Engineer: The target is the DUF6673 domain-containing protein from Lachnospiraceae, and the binder is a nanobody.

Target sequence: MKQIKVKILGVELESPLLNPEIAKHYEEGLLTVVKKSHQAQTCKSNSESIKMMCSSVIEFIDDVFGAGSAKRVLGDDTDLLTCLDAFEELSEIYEKQVNLLIEEKYEQVKKKAEIKDGN

Starting nanobody: QVQLVETGGGLVQPGGSLRLSCAASGFTFRILYSGWARQVPGKGLEWVSYILFASVRLYQDSVKGRFTISRDNAKSTVYLQMNSLKPEDTAVYYCATLYLDLDTYVFKISWGQGTQVTVSS

Predicted complex (target, then binder):
């Protein structure tokens, strides 16, 4: 499967994001983090709520990009605001990063077809 | 705390369209998602659609292709464009926003008061 490179908090990660099963897994992972944010409302302490949310983002990154990826992006010790920054960037990767790569490839193919016809 | 105001409900014939609006106001918060739930008469509350930040849009299967959610971050407003409305879409529609309170670091949900949508001949 072709690996697609993206950046999260300035860290380069790769995953076969144009494979339909990986794309589905990513979509399901986003929903799982959202469900954890609902559960965080009913935690008895702020420390439990913060841990639940950070853990959910860490697991999501590792599930999509492979073990150790969240450690590269977030470090050994992380915090709620950094995790939410990463999650927001993760939610945008197809729109802001992957789709741009597809558009660049399409324009390259289009230009090659035009040059071939002119000669 | 976040306060939500819905507008745009009403009475419409089957096949018609409505656009719901939800304006958020308040200070010191970070919105994770905004969306719409509906209370169908005689049934429980069900999620209809939500938008994660300003990008990822999710829909209940029964409304896919008919409803479109969008967000204007500059106005802190979420929209639900409802097309090809059916009698089973009749409900009170509630706007909801899940956010982090930046003063307390507690996750909260705010709900609007609801707007009635009635689809009837």
């Amino acid at each position: 499967m072709k690996q697609i490179k993206v950046k999260i908090l300035g860290v380069e990660l790769e995953s076969p994001l144009l494979n339909p099963e990986i794309a589905k897994h990513y979509e399901e992972g986003l929903l799982t983090v959202v469900k954890k944010s609902h559960q965080a409302q009913t935690c008895k302490s702020n420390s439990e709520s913060i841990k639940m949310m950070c853990s959910s983002v860490i697991e999501f990154i590792d599930d999509v990009f492979g073990a150790g990826s969240a450690k590269r992006v977030l470090g050994d010790d992380t915090d709620l605001l950094t995790c939410l920054d990463a999650f927001e960037e993760l939610s945008e990767i197809y729109e802001k990063q992957v789709n741009l790569l597809i558009e660049e490839k399409y324009e390259q193919v289009k230009k090659k077809a035009e040059i071939k016809d002119g000669n | 705390q976040v306060q939500l105001v819905e507008t745009g409900g009403g009475l419409v014939q089957p096949g018609g369209s409505l656009r719901l609006s939800c304006a958020a106001s308040g200070f010191t918060f970070r919105i994770l998602y905004s969306g719409w739930a509906r209370q169908v008469p005689g049934k429980g509350l069900e999620w209809v659609s939500y938008i994660l930040f300003a990008s990822v849009r999710l829909y209940q299967d029964s409304v896919k292709g008919r409803f479109t959610i969008s967000r204007d971050n500059a106005k802190s407003t979420v929209y639900l464009q409802m097309n090809s409305l059916k009698p089973e879409d009749t409900a009170v529609y509630y706007c909801a926003t899940l956010y982090l309170d930046l003063d307390t670091y507690v996750f909260k949900i705010s709900w609007g008061q609801g707007t009635q949508v009635t689809v009837s001949s």

All structures and all verdicts on binding here come from a structure prediction model's view of the interface; nothing has been measured in a lab.

Engineer: The first candidate combines L32I, L100I and L102M, counting straight along the nanobody chain. Leu100 in CDR3 packs against the target's Leu80. Leu32 in CDR1 only grazes target Ser37 and Leu84, and Leu102 in CDR3 does the same with target Leu81. What is predicted?

Analyst: The trio ranks worse, so the start remains the best design so far. Ile32 and Ile100 now both rest on target Leu84 and Met102 packs against Leu81, but the contact with Leu80 is gone, and the binder's Tyr33 no longer packs on target His38. Those losses may outweigh the gains, though the three swaps can't be separated.

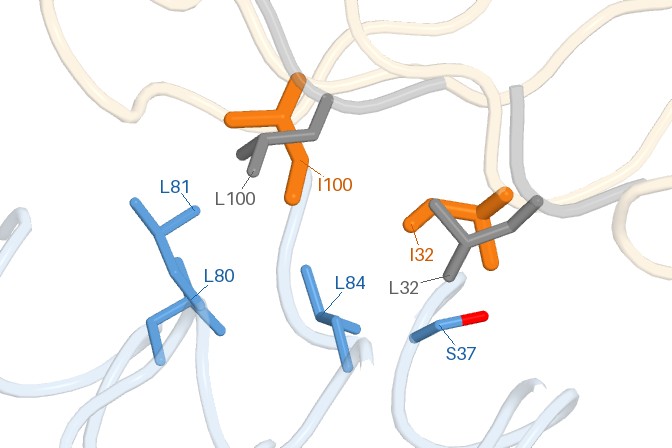
L32I and L100I near the target's Ser37, Leu80, Leu81 and Leu84, with the old side chains in gray, the new ones in orange and the target's residues in blue. Throughout, dashed lines are the polar contacts of just the one model drawn; the text counts only contacts that most of the models share.

Engineer: Next is L98D alone. Leu98, in CDR3, packs on target Ser37 and His38.

Analyst: It is expected to hurt, and Leu98 stays. The model no longer places the binder with confidence, so no new contacts can be read. A likely reason is that aspartate gives up leucine's greasy surface and brings a negative charge.

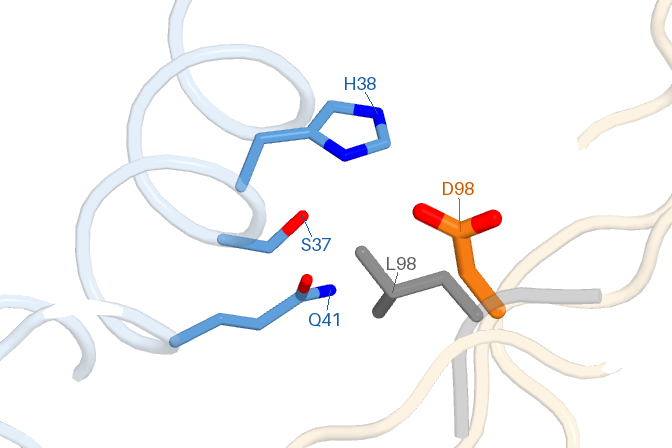
L98D beside the target's Ser37, His38 and Gln41.

Engineer: Then F53L, V56I and I109P. In CDR2, Phe53 lies on target Phe87, Glu88 and Ser91, and Val56 on Leu30 and Ser91. Ile109 in CDR3 packs against Gln41.

Analyst: This candidate ranks far worse, and none of it is kept. The predicted pose falls apart, leaving no contacts to compare. Leucine lacks phenylalanine's flat ring and proline stiffens a loop, so either could contribute, but the trial doesn't say which swap matters.

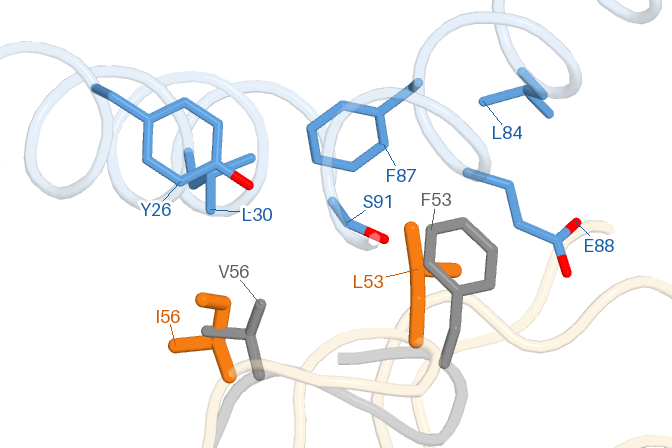
F53L and V56I near the target's Tyr26, Leu30, Leu84, Phe87, Glu88 and Ser91.

Engineer: What about Y33L, L100I and I109G? Tyr33 in CDR1 packs on target Val34 and His38 and hydrogen-bonds to His38. Leu100 and Ile109 sit on Leu80 and Gln41, as before.

Analyst: Together they are predicted to be tolerated, with no real change, so the best design so far stays as it was. Leu33 still packs on Val34 and His38 but lacks the hydroxyl for the hydrogen bond. Ile100 reaches both Leu80 and Leu84, and the backbone of Gly109 hydrogen-bonds to Gln41. Elsewhere Leu98 gains Gln41, while Tyr50 loses Leu31 and Phe53 loses Ser91. Gains and losses may roughly cancel.

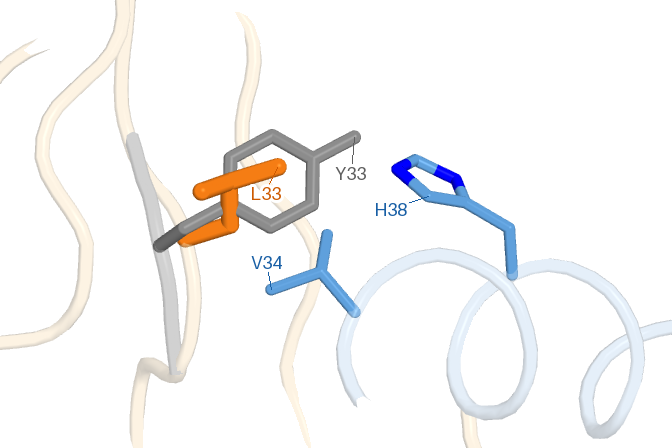
Y33L beside the target's Val34 and His38.

Engineer: L58F comes by itself. Leu58, in CDR2, packs on target Leu31.

Analyst: The swap is predicted to be advantageous, and Phe58 is carried forward. It still packs on Leu31, probably with more nonpolar surface, since phenylalanine is larger. Nearby, Ser55 trades its hydrogen bond to Glu95 for one to Ser91, and Phe53 no longer packs on Ser91.

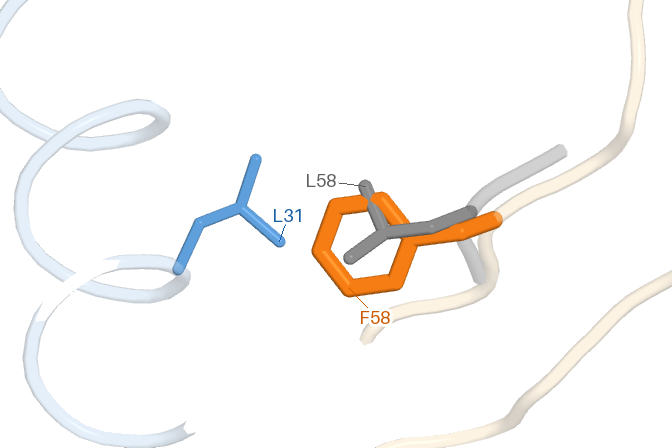
L58F beside the target's Leu31.

Engineer: On that background, consider F53Y, S55Q and L100F. Phe53 now packs on target Phe87 and Glu88, Ser55 hydrogen-bonds to Ser91, including its backbone, and Leu100 packs on Leu80.

Analyst: Far worse, according to the predictions, so all three residues revert. No trustworthy pose emerges. Tyrosine keeps the aromatic ring at 53, so lost aromaticity can't be the explanation there; the bulkier residues at 55 and 100 may crowd the interface, but that is only a guess.

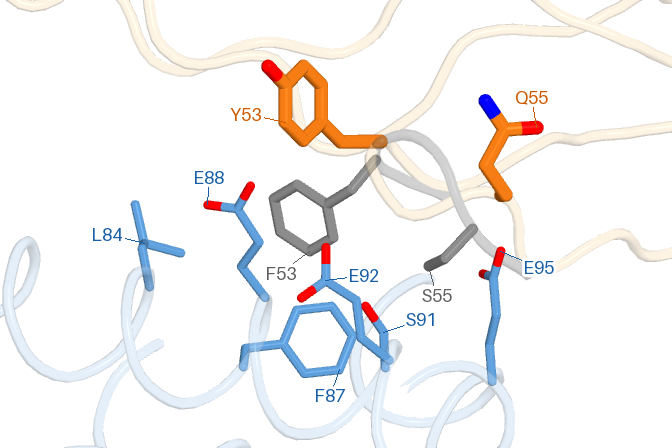
F53Y and S55Q near the target's Leu84, Phe87, Glu88, Ser91, Glu92 and Glu95.

Engineer: Now F53D, L102V and Y105G. Phe53 has the same two partners, Tyr105 in CDR3 packs on target Leu81, and Leu102 only skims Leu81.

Analyst: This set is predicted to be strongly damaging and is dropped. The model can't settle on an interface. Aspartate would put a negative charge near Glu88, and glycine has no side chain to cover Leu81; both plausibly hurt, but they were not tested apart.

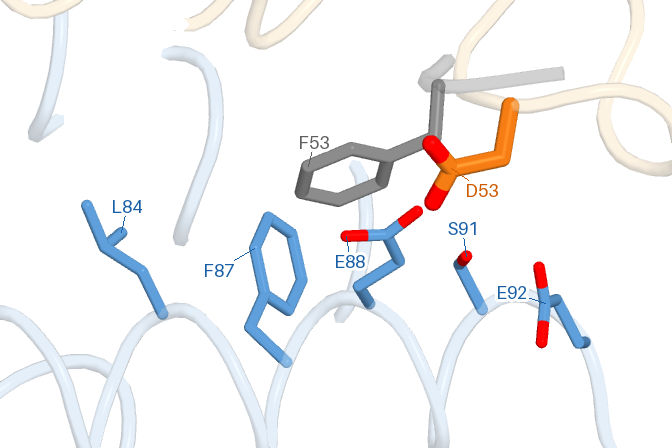
F53D, laid onto the earlier design's pose, near the target's Leu84, Phe87, Glu88, Ser91 and Glu92.

Engineer: L98V, then, as a single swap. Leu98 still packs on target Ser37 and His38.

Analyst: On its own it ranks far worse, and Leu98 is retained. Val98 merely brushes Ser37, His38 and Gln41, and Ser55 loses its hydrogen bond to Ser91. Valine is shorter than leucine, which probably explains the weaker packing.

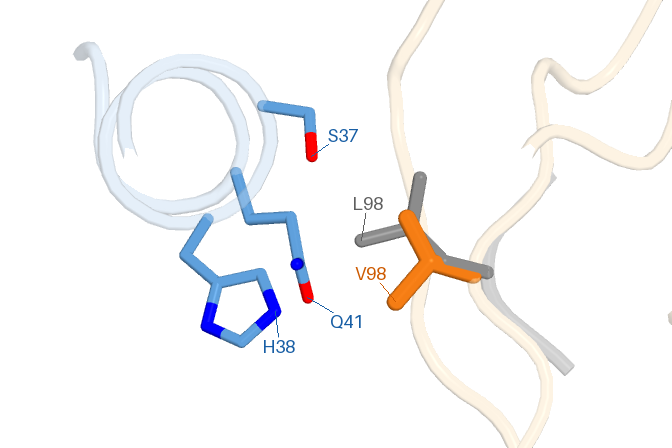
L98V beside the target's Ser37, His38 and Gln41.

Engineer: The next candidate is F53S, L98K and T104S. Phe53 packs on target Phe87 and Glu88, Leu98 on Ser37 and His38, and the backbone of Thr104 in CDR3 hydrogen-bonds to Asn46.

Analyst: It is expected to hurt badly, so the best design so far is unchanged. The binding pose is too uncertain to read. Two nonpolar side chains give way to a small polar one and a charged one, which likely costs packing, though no single swap can be blamed.

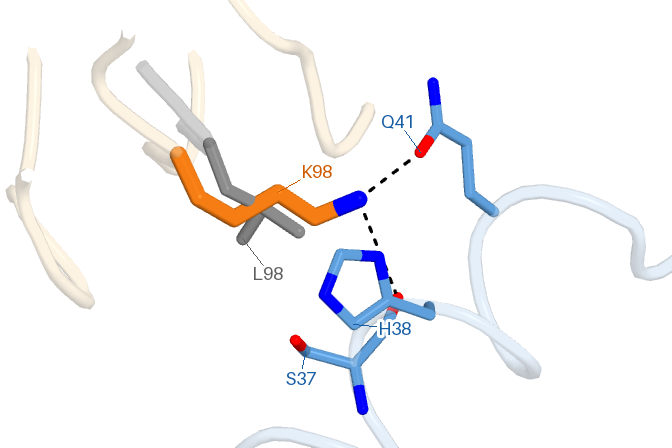
L98K beside the target's Ser37, His38 and Gln41.

Engineer: How about T28N, I31V and L98Q? Thr28 and Ile31, both in CDR1, make no steady contact with the target, and Leu98 has its usual two partners.

Analyst: The combination ranks better and is carried forward whole. Gln98 hydrogen-bonds to Ser37, including its backbone, and to Gln41, while still packing on Ser37. Asn28 and Val31 remain off the target. A long, uncharged polar side chain seems to suit these polar neighbours, although the swaps at 28 and 31 haven't been ruled out as contributors.

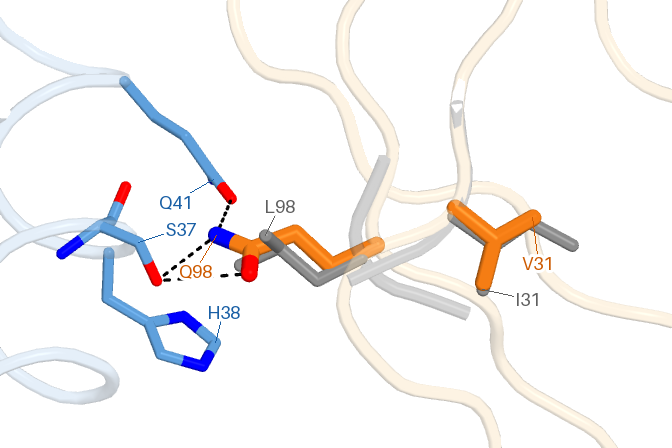
L98Q and I31V, with the target's Ser37, His38 and Gln41.

Engineer: From there, R30N, K108S and I109Y. Arg30 in CDR1 packs on target Leu84 and Asp85 and forms salt bridges with Asp85 and Glu88. In CDR3, Ile109 packs on Gln41, which Lys108 hardly reaches.

Analyst: The prediction is strongly unfavorable, and the three originals stay. No confident interface remains. Asparagine has no positive charge to pair with Asp85 and Glu88, a likely cost, but its share of the drop is unknown.

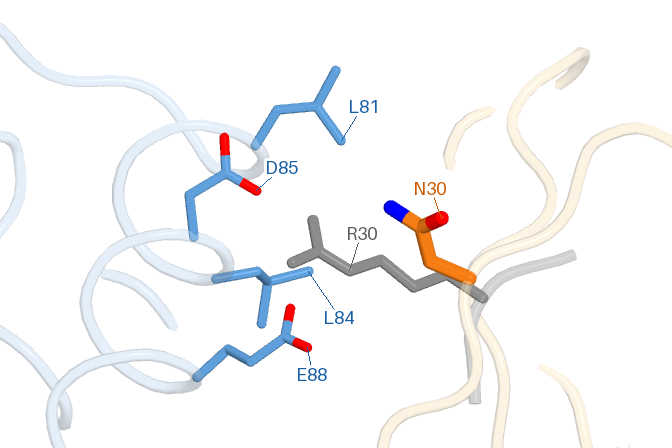
R30N near the target's Leu81, Leu84, Asp85 and Glu88.

Engineer: R30Y, F53N and L100Y touch that region again. Arg30 has its salt bridges, Phe53 packs on target Phe87 and Glu88, and Leu100 on Leu80.

Analyst: This candidate ranks far worse and is set aside, despite many new contacts. Tyr30 hydrogen-bonds to Glu88 and to the backbone of Leu84 and Asp85; Asn53 hydrogen-bonds to Ser91 and packs on Glu92; Tyr100 spreads over Leu80, Leu81 and Leu84. Yet the salt bridges are gone, as are Gln98's bond to Gln41 and Thr104's backbone bond to Asn46. Losing the positive charge may matter most, but the contacts don't prove it.

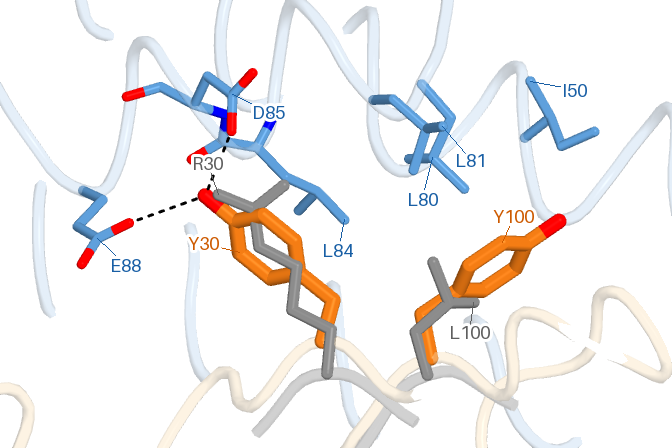
R30Y and L100Y near the target's Ile50, Leu80, Leu81, Leu84, Asp85 and Glu88.

Engineer: And R30V, L100M and F107N? Arg30 and Leu100 have the same partners, and Phe107 in CDR3 packs on target Ala40, Gln41, Met53 and Leu80.

Analyst: Predicted to be severely damaging, so nothing is adopted. The model offers no reliable pose. Valine can't form the salt bridges, and asparagine is a poor match for Phe107's mostly nonpolar surroundings; either may contribute.

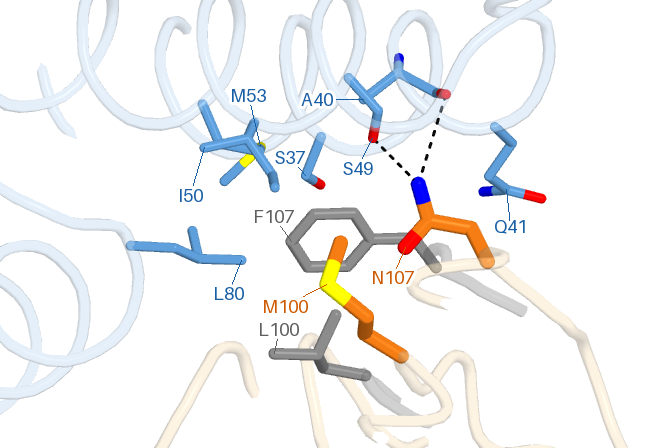
F107N and L100M near the target's Ser37, Ala40, Gln41, Ser49, Ile50, Met53 and Leu80.

Engineer: Moving to CDR2: Y50L, F53V and S55A. Tyr50 lightly touches target Leu31, Phe53 packs on Phe87 and Glu88, and Ser55 sits loosely by Ser91, Glu92 and Glu95.

Analyst: The trio ranks far worse and is not kept. Leu50 has no steady contact, Val53 holds only Glu88, and Ala55 just grazes Glu95. Leu52 also loses Phe87, although Ala54 gains Glu92 and the backbone of Ile109 bonds to Gln41. Smaller side chains probably leave Phe87 poorly covered.

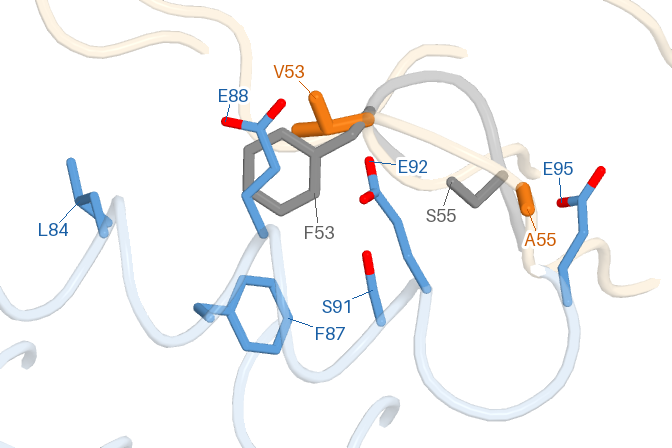
F53V and S55A near the target's Leu84, Phe87, Glu88, Ser91, Glu92 and Glu95.

Engineer: Q98H, V106T and I109T are all in CDR3. Gln98 hydrogen-bonds to target Ser37 and Gln41, Val106 scarcely meets Asn46, and Ile109 packs on Gln41.

Analyst: Together they are expected to help, and all three are carried forward. His98 hydrogen-bonds to Ser37 and packs on both Ser37 and His38. Thr106 and Thr109 make only light contact. Tyr50 regains Leu31 and Phe107 adds Ser37, while Leu52 loses Val34. Histidine's ring can both pack and hydrogen-bond, a plausible reason, but the gain belongs to the set.

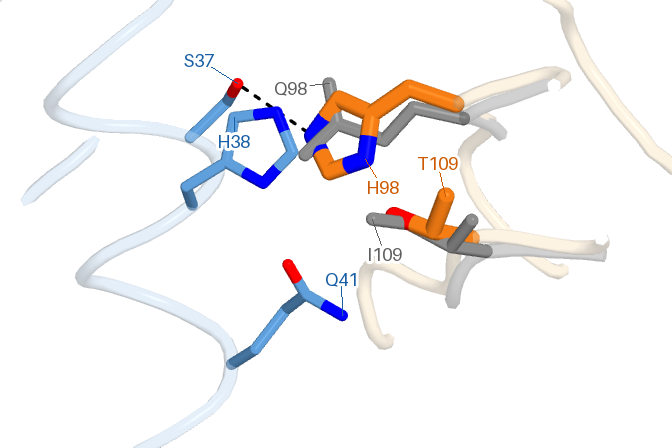
Q98H and I109T beside the target's Ser37, His38 and Gln41.

Engineer: Next, L52F, L102T and T104V. Leu52 in CDR2 packs on target Leu30, Phe87 and Ser91, Leu102 barely meets Leu81, and Thr104's backbone bonds to Asn46.

Analyst: It ranks far worse, and the best design so far holds. Phe52 touches Leu30, Leu31, Val34 and Phe87, and Val104 keeps the backbone bond, while Thr102 drifts off the target. Ser55 switches from Ser91 to Glu95, and Phe107 loses Ala40. These changes don't explain so large a drop.

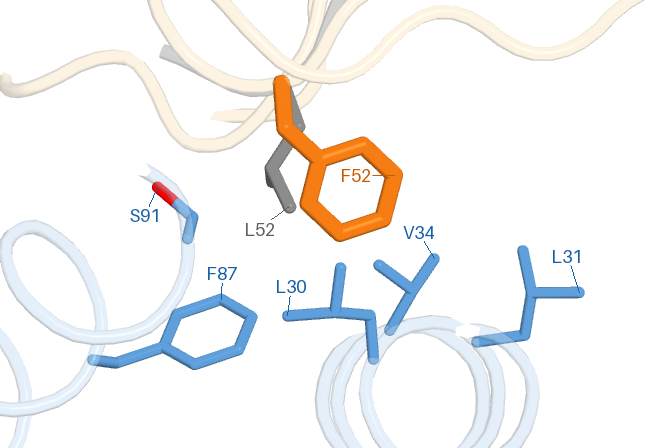
L52F near the target's Leu30, Leu31, Val34, Phe87 and Ser91.

Engineer: F53L, S55G and T104D? Phe53 packs on target Phe87, Glu88 and Ser91, Ser55 hydrogen-bonds to Ser91, and Thr104 has its backbone bond to Asn46.

Analyst: The set is predicted to be damaging, and it goes no further. Leu53 keeps only Glu88, Gly55 skims Glu95, and Asp104 hardly touches Asn46. Leu52 loses Phe87 too, while Ala54 gains Glu92. Losing the aromatic ring and the serine hydroxyl likely both cost something.

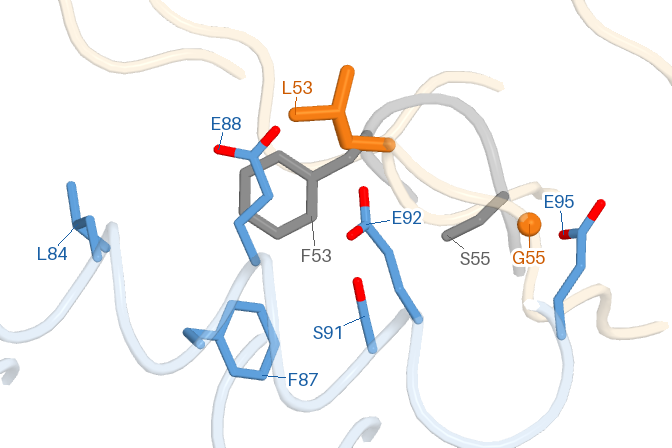
F53L and S55G near the target's Leu84, Phe87, Glu88, Ser91, Glu92 and Glu95.

Engineer: Consider Y33H, L52Y and H98L. Tyr33 packs on target Val34 and His38 and hydrogen-bonds to His38. Leu52 covers Leu30, Phe87 and Ser91, and His98 both packs on and bonds with Ser37, and packs on His38.

Analyst: A large drop is predicted, so the three swaps are rejected. His33 bonds only to Ser37, and Tyr52 packs only on Val34. Leu98 packs on Ser37, His38 and Gln41 but can't hydrogen-bond through its side chain. Tyr50 also loses Leu31. The lost nonpolar coverage around position 52 is a likely factor, not a proven one.

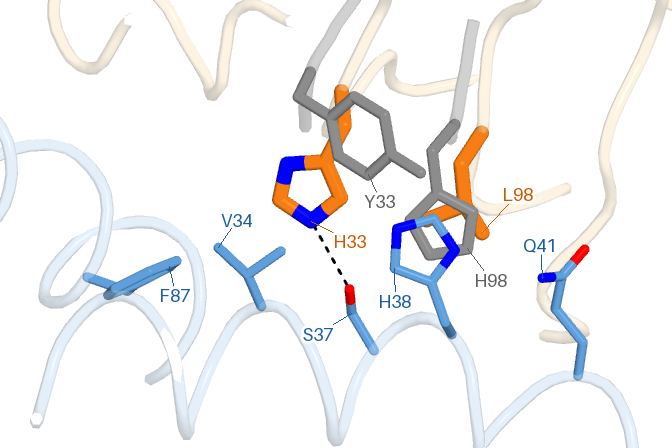
H98L and Y33H near the target's Val34, Ser37, His38, Gln41 and Phe87.

Engineer: Now F53L, H98D and L100I. Phe53, His98 and Leu100 have the partners already described, with Leu100 on target Leu80.

Analyst: This one ranks far worse, and the design is left alone. Leu53 again keeps only Glu88, Asp98 hydrogen-bonds to His38 but stops packing, and Ile100 merely grazes Leu84. Tyr33 loses both its packing on His38 and its hydrogen bond there. Reduced packing is the likeliest common thread.

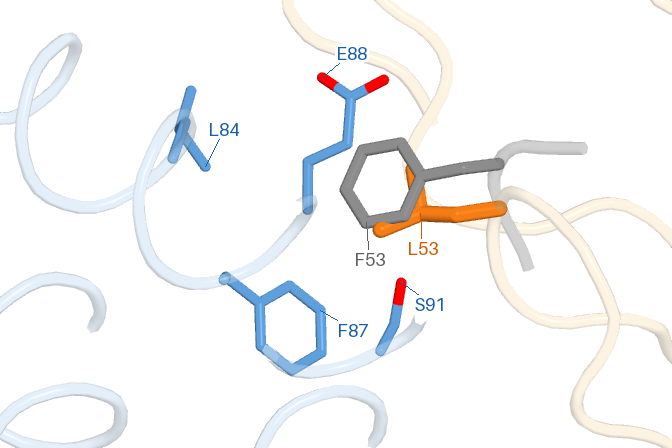
F53L near the target's Leu84, Phe87, Glu88 and Ser91.

Engineer: Which design stands at the end, and what does it carry?

Analyst: The best is the one with T28N, I31V, L58F, L98H, V106T and I109T. It ranks far better than the start, with a confidently predicted interface.

Final design: QVQLVETGGGLVQPGGSLRLSCAASGFNFRVLYSGWARQVPGKGLEWVSYILFASVRFYQDSVKGRFTISRDNAKSTVYLQMNSLKPEDTAVYYCATHYLDLDTYTFKTSWGQGTQVTVSS

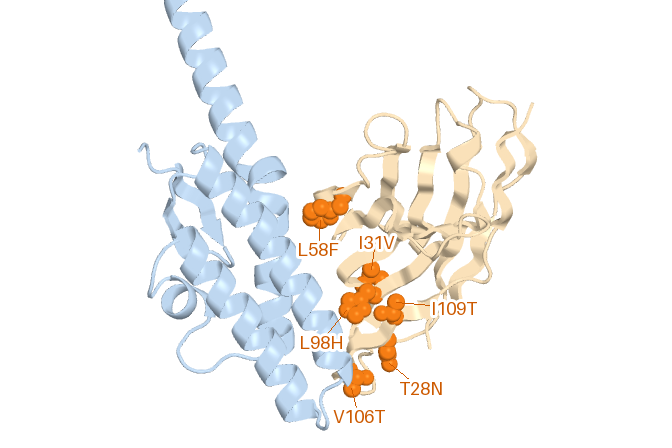
The whole final complex, with the target in pale blue, the binder in pale orange, and the side chains that differ from the start as orange spheres.

Engineer: What does this target want from a binder?

Analyst: The predictions favor a nonpolar core with polar contacts around it. The clearest lesson is at 58, where phenylalanine alone improves on leucine against target Leu31. At 98, they favor a side chain that packs and hydrogen-bonds near Ser37: glutamine and then histidine appear in improved sets, while valine and aspartate each hurt alone, and lysine fails in a mixed set.

The rest is less certain, because those swaps came in groups. Arg30 is worth keeping for its positive charge opposite Asp85 and Glu88; asparagine, tyrosine and valine all appear in failed sets. Phe53 belongs over Phe87 and Glu88, where none of six replacements, even tyrosine, comes in a successful set. Leu52 and Phe107 also look best left as large nonpolar residues, and Ser55 as a small one able to hydrogen-bond to Ser91. Tyr50 and Tyr105 cover Leu31 and Leu81, and no swap at either has done well.

There is some freedom. Leucine at 33 and isoleucine at 100 both sit in the tolerated set, though isoleucine also appears in losing ones. Position 109 accepts glycine or threonine in sets that hold up. Thr104 meets Asn46 through its backbone, yet no replacement there has been in a winning set. What to avoid is a charge at 98, the loss of Arg30's charge, and shrinking the side chains that cover Phe87.